Q: The target is a ferritin/DPS domain-containing protein from Pseudomonadota.

Its sequence is: MGSAKRFRSAPECYASALAIEHEAARRYREFAELLEDHGDRRTAALLRELAHFQEERVAALLTRSKGLALPQLEAWRYSWIDDAPPDKVAHELVYHLMTPHDALAIALGAERRAAAFFRQVGADAEDAGLARLAAEIVEEDEHQIARIEEAIARVPRPFRYGEDYEAFVMC

The starting minibinder is: MTLRDLLSYIQYVRNSIEGSPLSDAIKADFKRRLNRLRKAVERAIRELEESGSEEVIERAEAVKLSVLRQVAVIILQALFALMFQ

Backbone model:
């Protein structure tokens, strides 16, 4: 089981990139709706802007992959969330509790992982067009990371029982 | 959802991450965070068993909501990490 990234075909790279960008766009819009409902219009606007950039990437990827037979990604990547007990109600409830800091932290991690993924795509690409697109995406992801880091500094950091409690008490 | 239901939910999420194709380092990070959350919930349960005061009840509810939020963050981070495997 060597590095799957080293042997990824162009159709596989496009399929993965499309799934990643589509899911990110969907989630960022969902977070934006929740944050607007909670009154944080500034953070919601940033998340909508991030979603828009992801949607533009989807359009670009579709254009460059036109005519390729794209493989279907395995559905199991998502199934354990949809099937998680006790039920979907608990899952929906936790979305209502999401803070601006939580949403931005999730987006920051996603953008950092996306940048790393597209760096690898660019390094492995034999298709010069895919390599150029990957480099453009990395540059934009780095810009978006900086924006998210600035936004995190502006929002209240929630008190976190369990994860941060001992560090908080020691301060 | 009760604090005991939340313990069961934390264990379910932990088991799901353990069975995932995530790297051992990523699994270890998420499991460590989930273990801390489990301990916070267990502490809240013990405090409720020792006292029924309004202060203890309010603190237990705050712990429950904070833990639920943090579990959701971990789930979403794990989903994004799985997309890049």
């Amino acid at each position: 089981m060597g590095s799957a990234k080293r042997f990824r075909s162009a159709p596989e790279c496009y399929a993965s990139a499309l799934a990643i960008e589509h899911e990110a766009a969907r989630r960022y819009r969902e977070f934006a709706e929740l944050l607007e409902d909670h009154g944080d219009r500034r953070t919601a606007a940033l998340l909508r802007e991030l979603a828009h950039f992801q949607e533009e990437r989807v359009a670009a990827l579709l254009t460059r992959s036109k005519g390729l037979a794209l493989p279907q990604l395995e559905a199991w990547r998502y199934s354990w969330i949809d099937d998680a007990p006790p039920d979907k109600v608990a899952h929906e409830l936790v979305y209502h509790l999401m803070t601006p800091h939580d949403a931005l932290a999730i987006a920051l991690g996603a953008e950092r992982r996306a940048a790393a993924f597209f760096r690898q795509v660019g390094a492995d690409a034999e298709d010069a067009g895919l390599a150029r697109l990957a480099a453009e995406i990395v540059e934009e992801d780095e810009h978006q990371i900086a924006r998210i880091e600035e936004a995190i500094a502006r929002v209240p950091r929630p008190f976190r029982y369990g994860e941060d409690y001992e560090a908080f008490v020691m301060c | 959802m009760t604090l005991r239901d939340l313990l069961s939910y934390i264990q379910y999420v932990r088991n799901s991450i353990e069975g995932s194709p995530l790297s051992d380092a990523i699994k270890a990070d998420f499991k460590r965070r989930l273990n801390r959350l489990r301990k916070a919930v267990e502490r809240a349960i013990r405090e409720l068993e020792e006292s029924g005061s309004e202060e203890v009840i309010e603190r237990a509810e705050a712990v429950k909501l904070s833990v639920l939020r943090q579990v959701a963050v971990i789930i979403l981070q794990a989903l994004f990490a799985l997309m890049f495997q």

A: All structures and effects described here are computed predictions rather than measurements, so real binding may differ.

Q: The first trial is R36L, in the binder's second helix. How does it do?

A: It ranks better than the start and becomes the parent, the design on which further substitutions are made. The arginine rests against target E163, and the leucine keeps that contact while also reaching G162. Elsewhere, binder R69 loses a hydrogen bond to the backbone of target F159. Since R36 forms no salt bridge here, a compact nonpolar side chain may simply fit this stretch of the target more snugly.

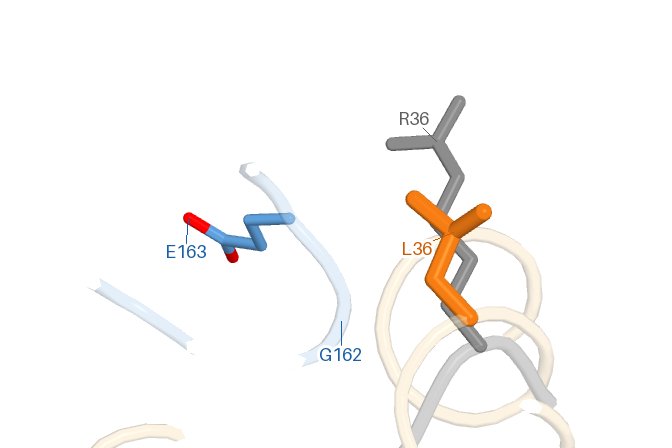
R36L beside target G162 and E163, with the old side chain in gray, the new one in orange and target residues in blue. Only one of the repeated predictions is pictured each time, with dashes for its possible hydrogen bonds; the text counts only contacts that most of the models share.

Q: What about R69W, in the third helix?

A: This ranks far worse, and the parent stays. R69 lies against target L97 and D102 and forms a salt bridge with the latter. With tryptophan, the binder cannot be placed reliably on the target, so its contacts are unknown. A likely cause is that a rigid, neutral ring replaces a flexible chain whose charge complements D102.

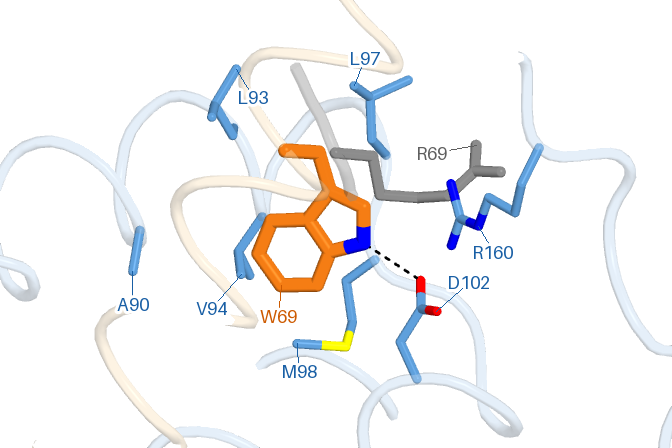
R69W, with target residues including V94, L97, D102 and R160.

Q: How does L76H, in the same helix, compare?

A: The predicted effect is strongly negative, so leucine is kept. L76 nestles against target F31 and I106, both hydrophobic. The histidine variant yields no dependable arrangement of the complex. Presumably a polar ring is costly to bury where these side chains offer it no hydrogen bonds.

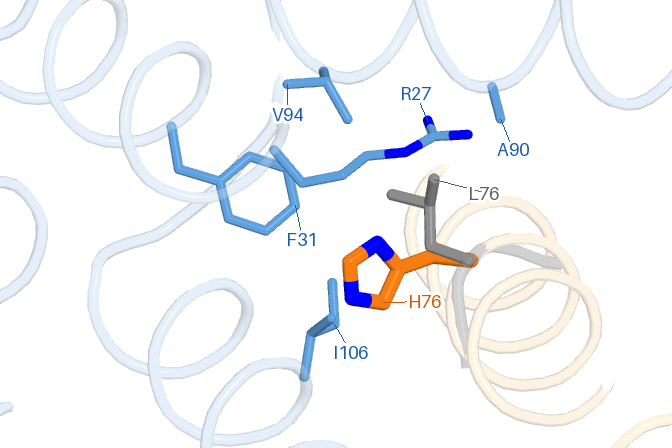
L76H overlaid on the parent's pose, with target residues including F31, V94 and I106.

Q: What happens with S66D, also in the third helix?

A: The variant is predicted to bind more tightly and becomes the parent. Like serine, aspartate touches target Y161 and hydrogen bonds to its backbone. Binder A62 now meets Y161 too, while binder Q70 loses its hydrogen bond there. A carboxylate may be a stronger partner for a backbone NH, but the contacts alone do not explain the gain.

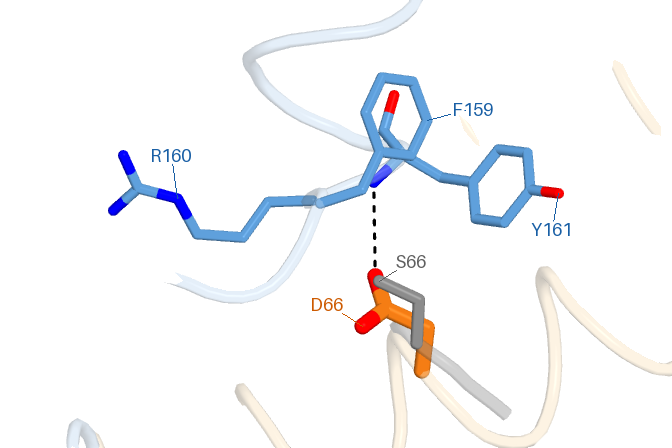
S66D alongside target F159, R160 and Y161.

Q: And I26D, in the second helix?

A: Its predicted effect is positive, and it is carried forward with R36L and S66D. Isoleucine only grazes target R113, whereas aspartate forms a salt bridge with it. Binder M83 also gains contact with target Y78, while binder A62 and I75 lose theirs with target Y161 and W80, respectively. Pairing opposite charges is the most plausible source of the improvement.

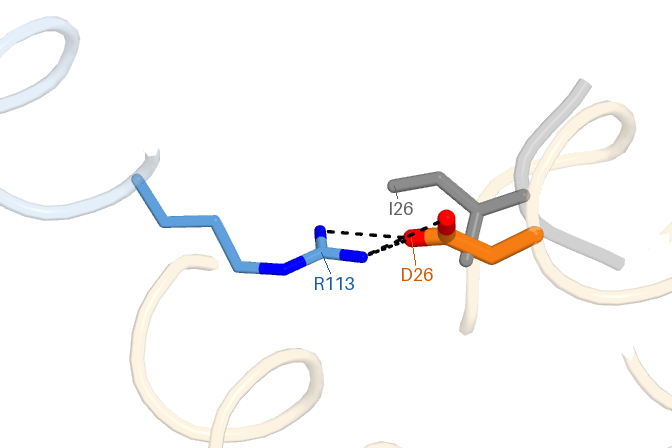
I26D next to target R113.

Q: What does Y12W do in the first helix?

A: The ranking is about the same, so the parent keeps tyrosine. Y12 contacts target A84, and the larger tryptophan extends to W80 and P85 as well. Touching more of the target does not necessarily improve a design.

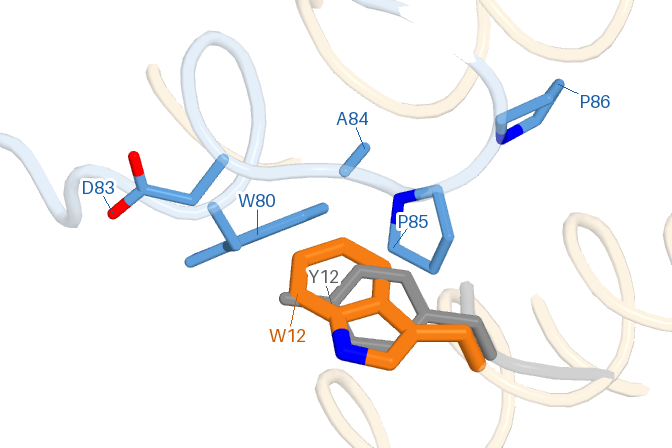
Y12W, with target residues including W80, A84 and P85.

Q: How does F80D, in the third helix, turn out?

A: It ranks roughly level with the parent and is not adopted. Phenylalanine sits among target A24, R27, I106 and A110. Aspartate gives up A24 and I106 but forms salt bridges with target R27 and R113. This site offers both nonpolar surface and positive charge, so the new charge pairing may make up for the lost packing.

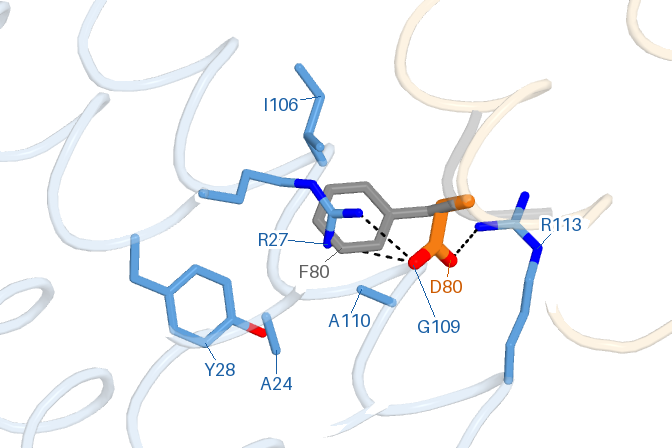
F80D among target residues including A24, R27, I106, A110 and R113.

Q: What about L82A, near the end of that helix?

A: Predicted binding is essentially unchanged, and the parent stands. Leucine leans on target W80, while the short alanine has no lasting contact with the target. That leucine contact seems to contribute little.

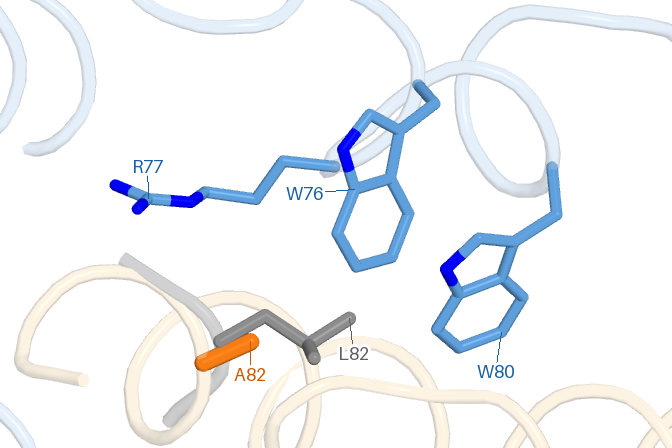
L82A near target W76, R77 and W80.

Q: And L79M, one turn earlier?

A: The predicted effect is neutral, so leucine stays. Methionine retains the contact with target I81 and adds R27. Elsewhere, binder M1 meets target P86 and binder I17 meets target W80, but binder M83 leaves target Y78. The rearrangement brings no clear advantage.

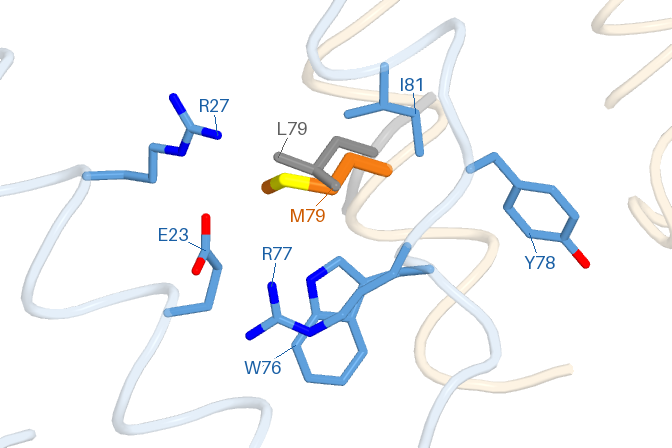
L79M, with target residues including R27, Y78 and I81.

Q: What is the result of D26Q, in the second helix?

A: This variant is predicted to bind more weakly, and aspartate is retained. The salt bridge to target R113 gives way to a glancing touch, much as with the original isoleucine. Glutamine is polar but uncharged, which suggests that the negative charge is what helps here, and that polarity alone is insufficient.

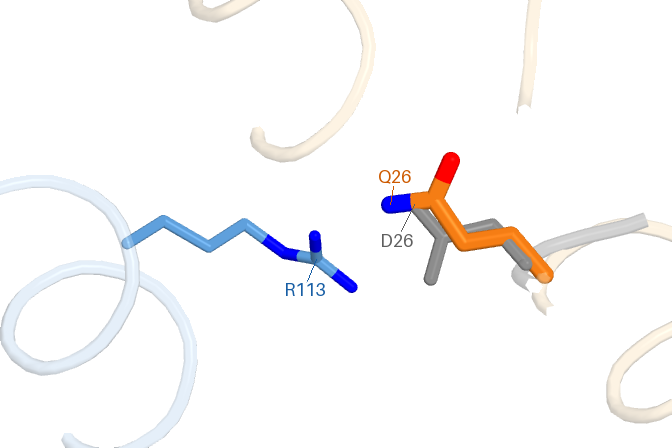
D26Q next to target R113.

Q: How does V73Y fare in the third helix?

A: It ranks far worse and is dropped. Valine fits against target D102 and I106, whereas tyrosine contacts A105 and I106. Binder I75 regains target W80, but binder R32 loses its salt bridge to target E163, binder L36 parts from that same glutamate, and binder Q77 loses target I106. Such scattered changes suggest that the ring is too bulky for this spot and shifts the binder.

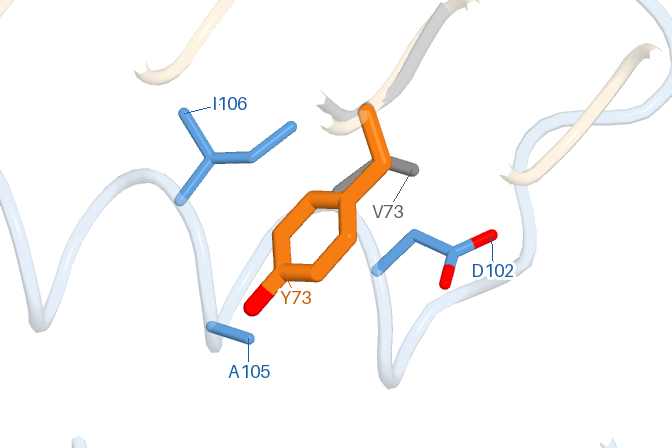
V73Y beside target D102, A105 and I106.

Q: What about Y9M, in the first helix?

A: There is no appreciable change in rank, and the parent remains. Tyrosine only brushes target D87. Methionine settles against target P86, while binder M83 loses target Y78. Neither side chain appears to be preferred at this position.

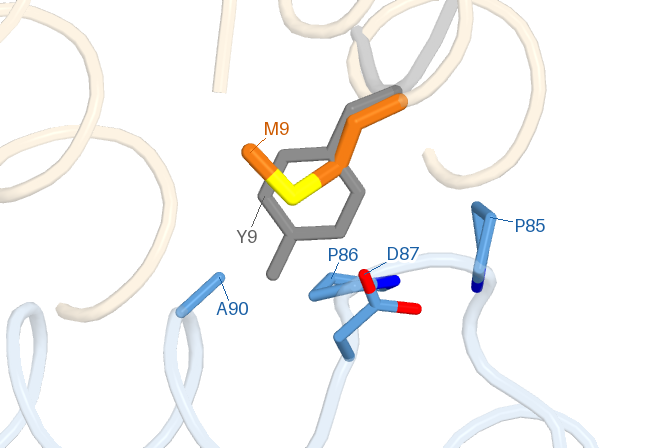
Y9M near target P85, P86, D87 and A90.

Q: And R32L, in the second helix?

A: It is predicted to bind about as tightly as the parent, so it is not kept. Arginine forms a salt bridge with target E163, whereas leucine finds no consistent partner, and binder A72 also loses target V94. This bridge looks dispensable, unlike the one at binder D26, although the contacts do not show why.

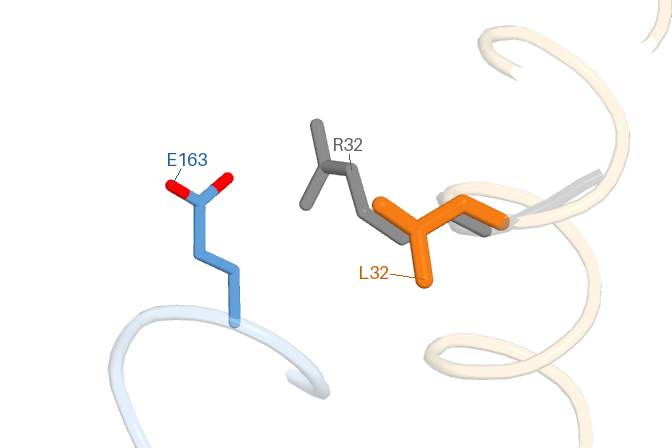
R32L beside target E163.

Q: What does L79N do in the third helix?

A: The ranking hardly moves, and leucine stays. Asparagine touches target I81 just as leucine does. With methionine also ranking alike, this position seems to tolerate both polar and nonpolar side chains.

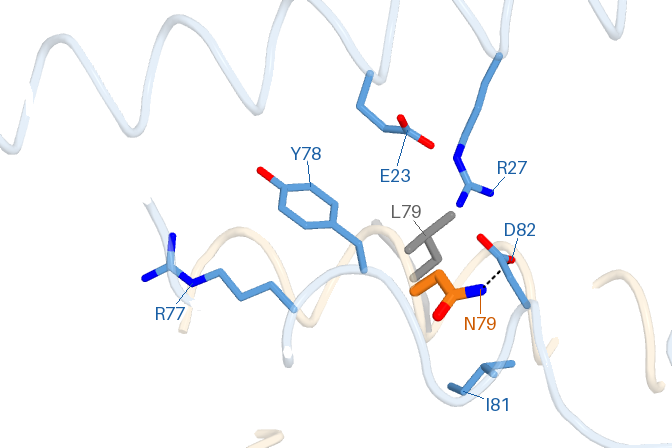
L79N, with target residues including E23, R27 and I81.

Q: How about L68A, earlier in that helix?

A: The predicted effect is negligible, leaving the parent in place. In the parent, L68 has no persistent contact with the target, and alanine only skims target V94. There is probably little to lose by shortening it.

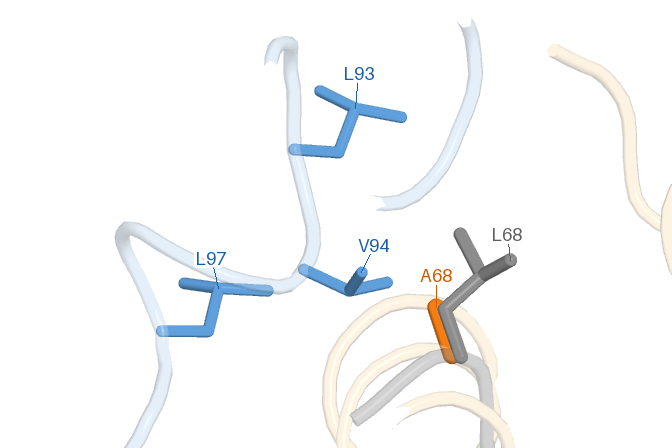
L68A near target L93, V94 and L97.

Q: What happens with M83W, toward the end of that helix?

A: It ranks on a par with the parent and is not taken up. Methionine contacts target I20, E23 and Y78. Tryptophan keeps E23 but exchanges the others for A19, apparently an even trade.

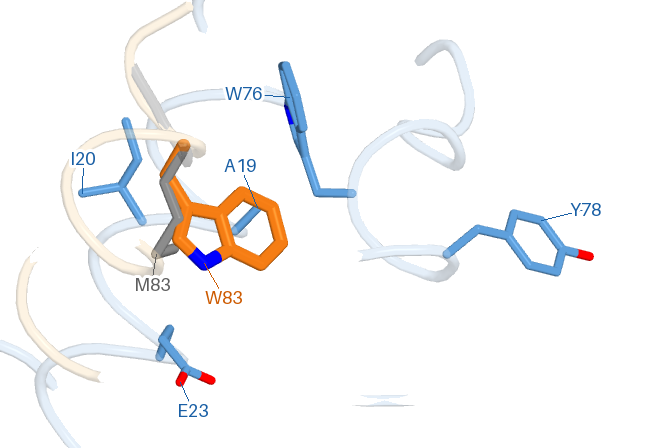
M83W, with target residues including A19, I20, E23 and Y78.

Q: Which design is best overall?

A: The one carrying I26D, R36L and S66D, which ranks far better than the start and has a confidently predicted interface.

Its sequence is: MTLRDLLSYIQYVRNSIEGSPLSDADKADFKRRLNLLRKAVERAIRELEESGSEEVIERAEAVKLDVLRQVAVIILQALFALMFQ

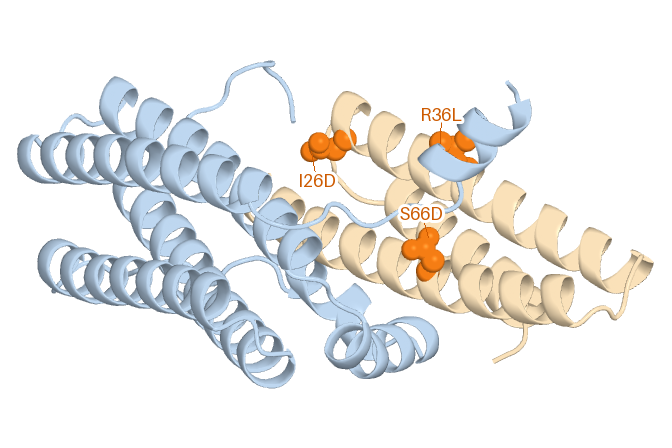
The whole final complex, with the target in pale blue, the binder in pale orange and the side chains from I26D, R36L and S66D as orange spheres.

Q: What does this target want from a binder?

A: The predictions favor an interface built around the binder's third helix, with a positively charged R69 beside target D102, a small nonpolar V73 against target I106, and a hydrophobic L76 against target F31 and I106. Around these, they favor a negative charge at binder position 26 for target R113, aspartate at 66 for the backbone of target Y161, and leucine at 36 for target G162 and E163. Binder F84 also lies among target I20, R113, A114 and F117, though no trial tests its importance.

Binder position 80 accepts either aromatic packing or an acid that pairs with the target's arginines, and the substitutions tried at 9, 12, 32, 68, 79, 82 and 83 make little difference. The predictions argue against bulky aromatic rings at 69 and 73, a polar ring at 76, and an uncharged side chain at 26.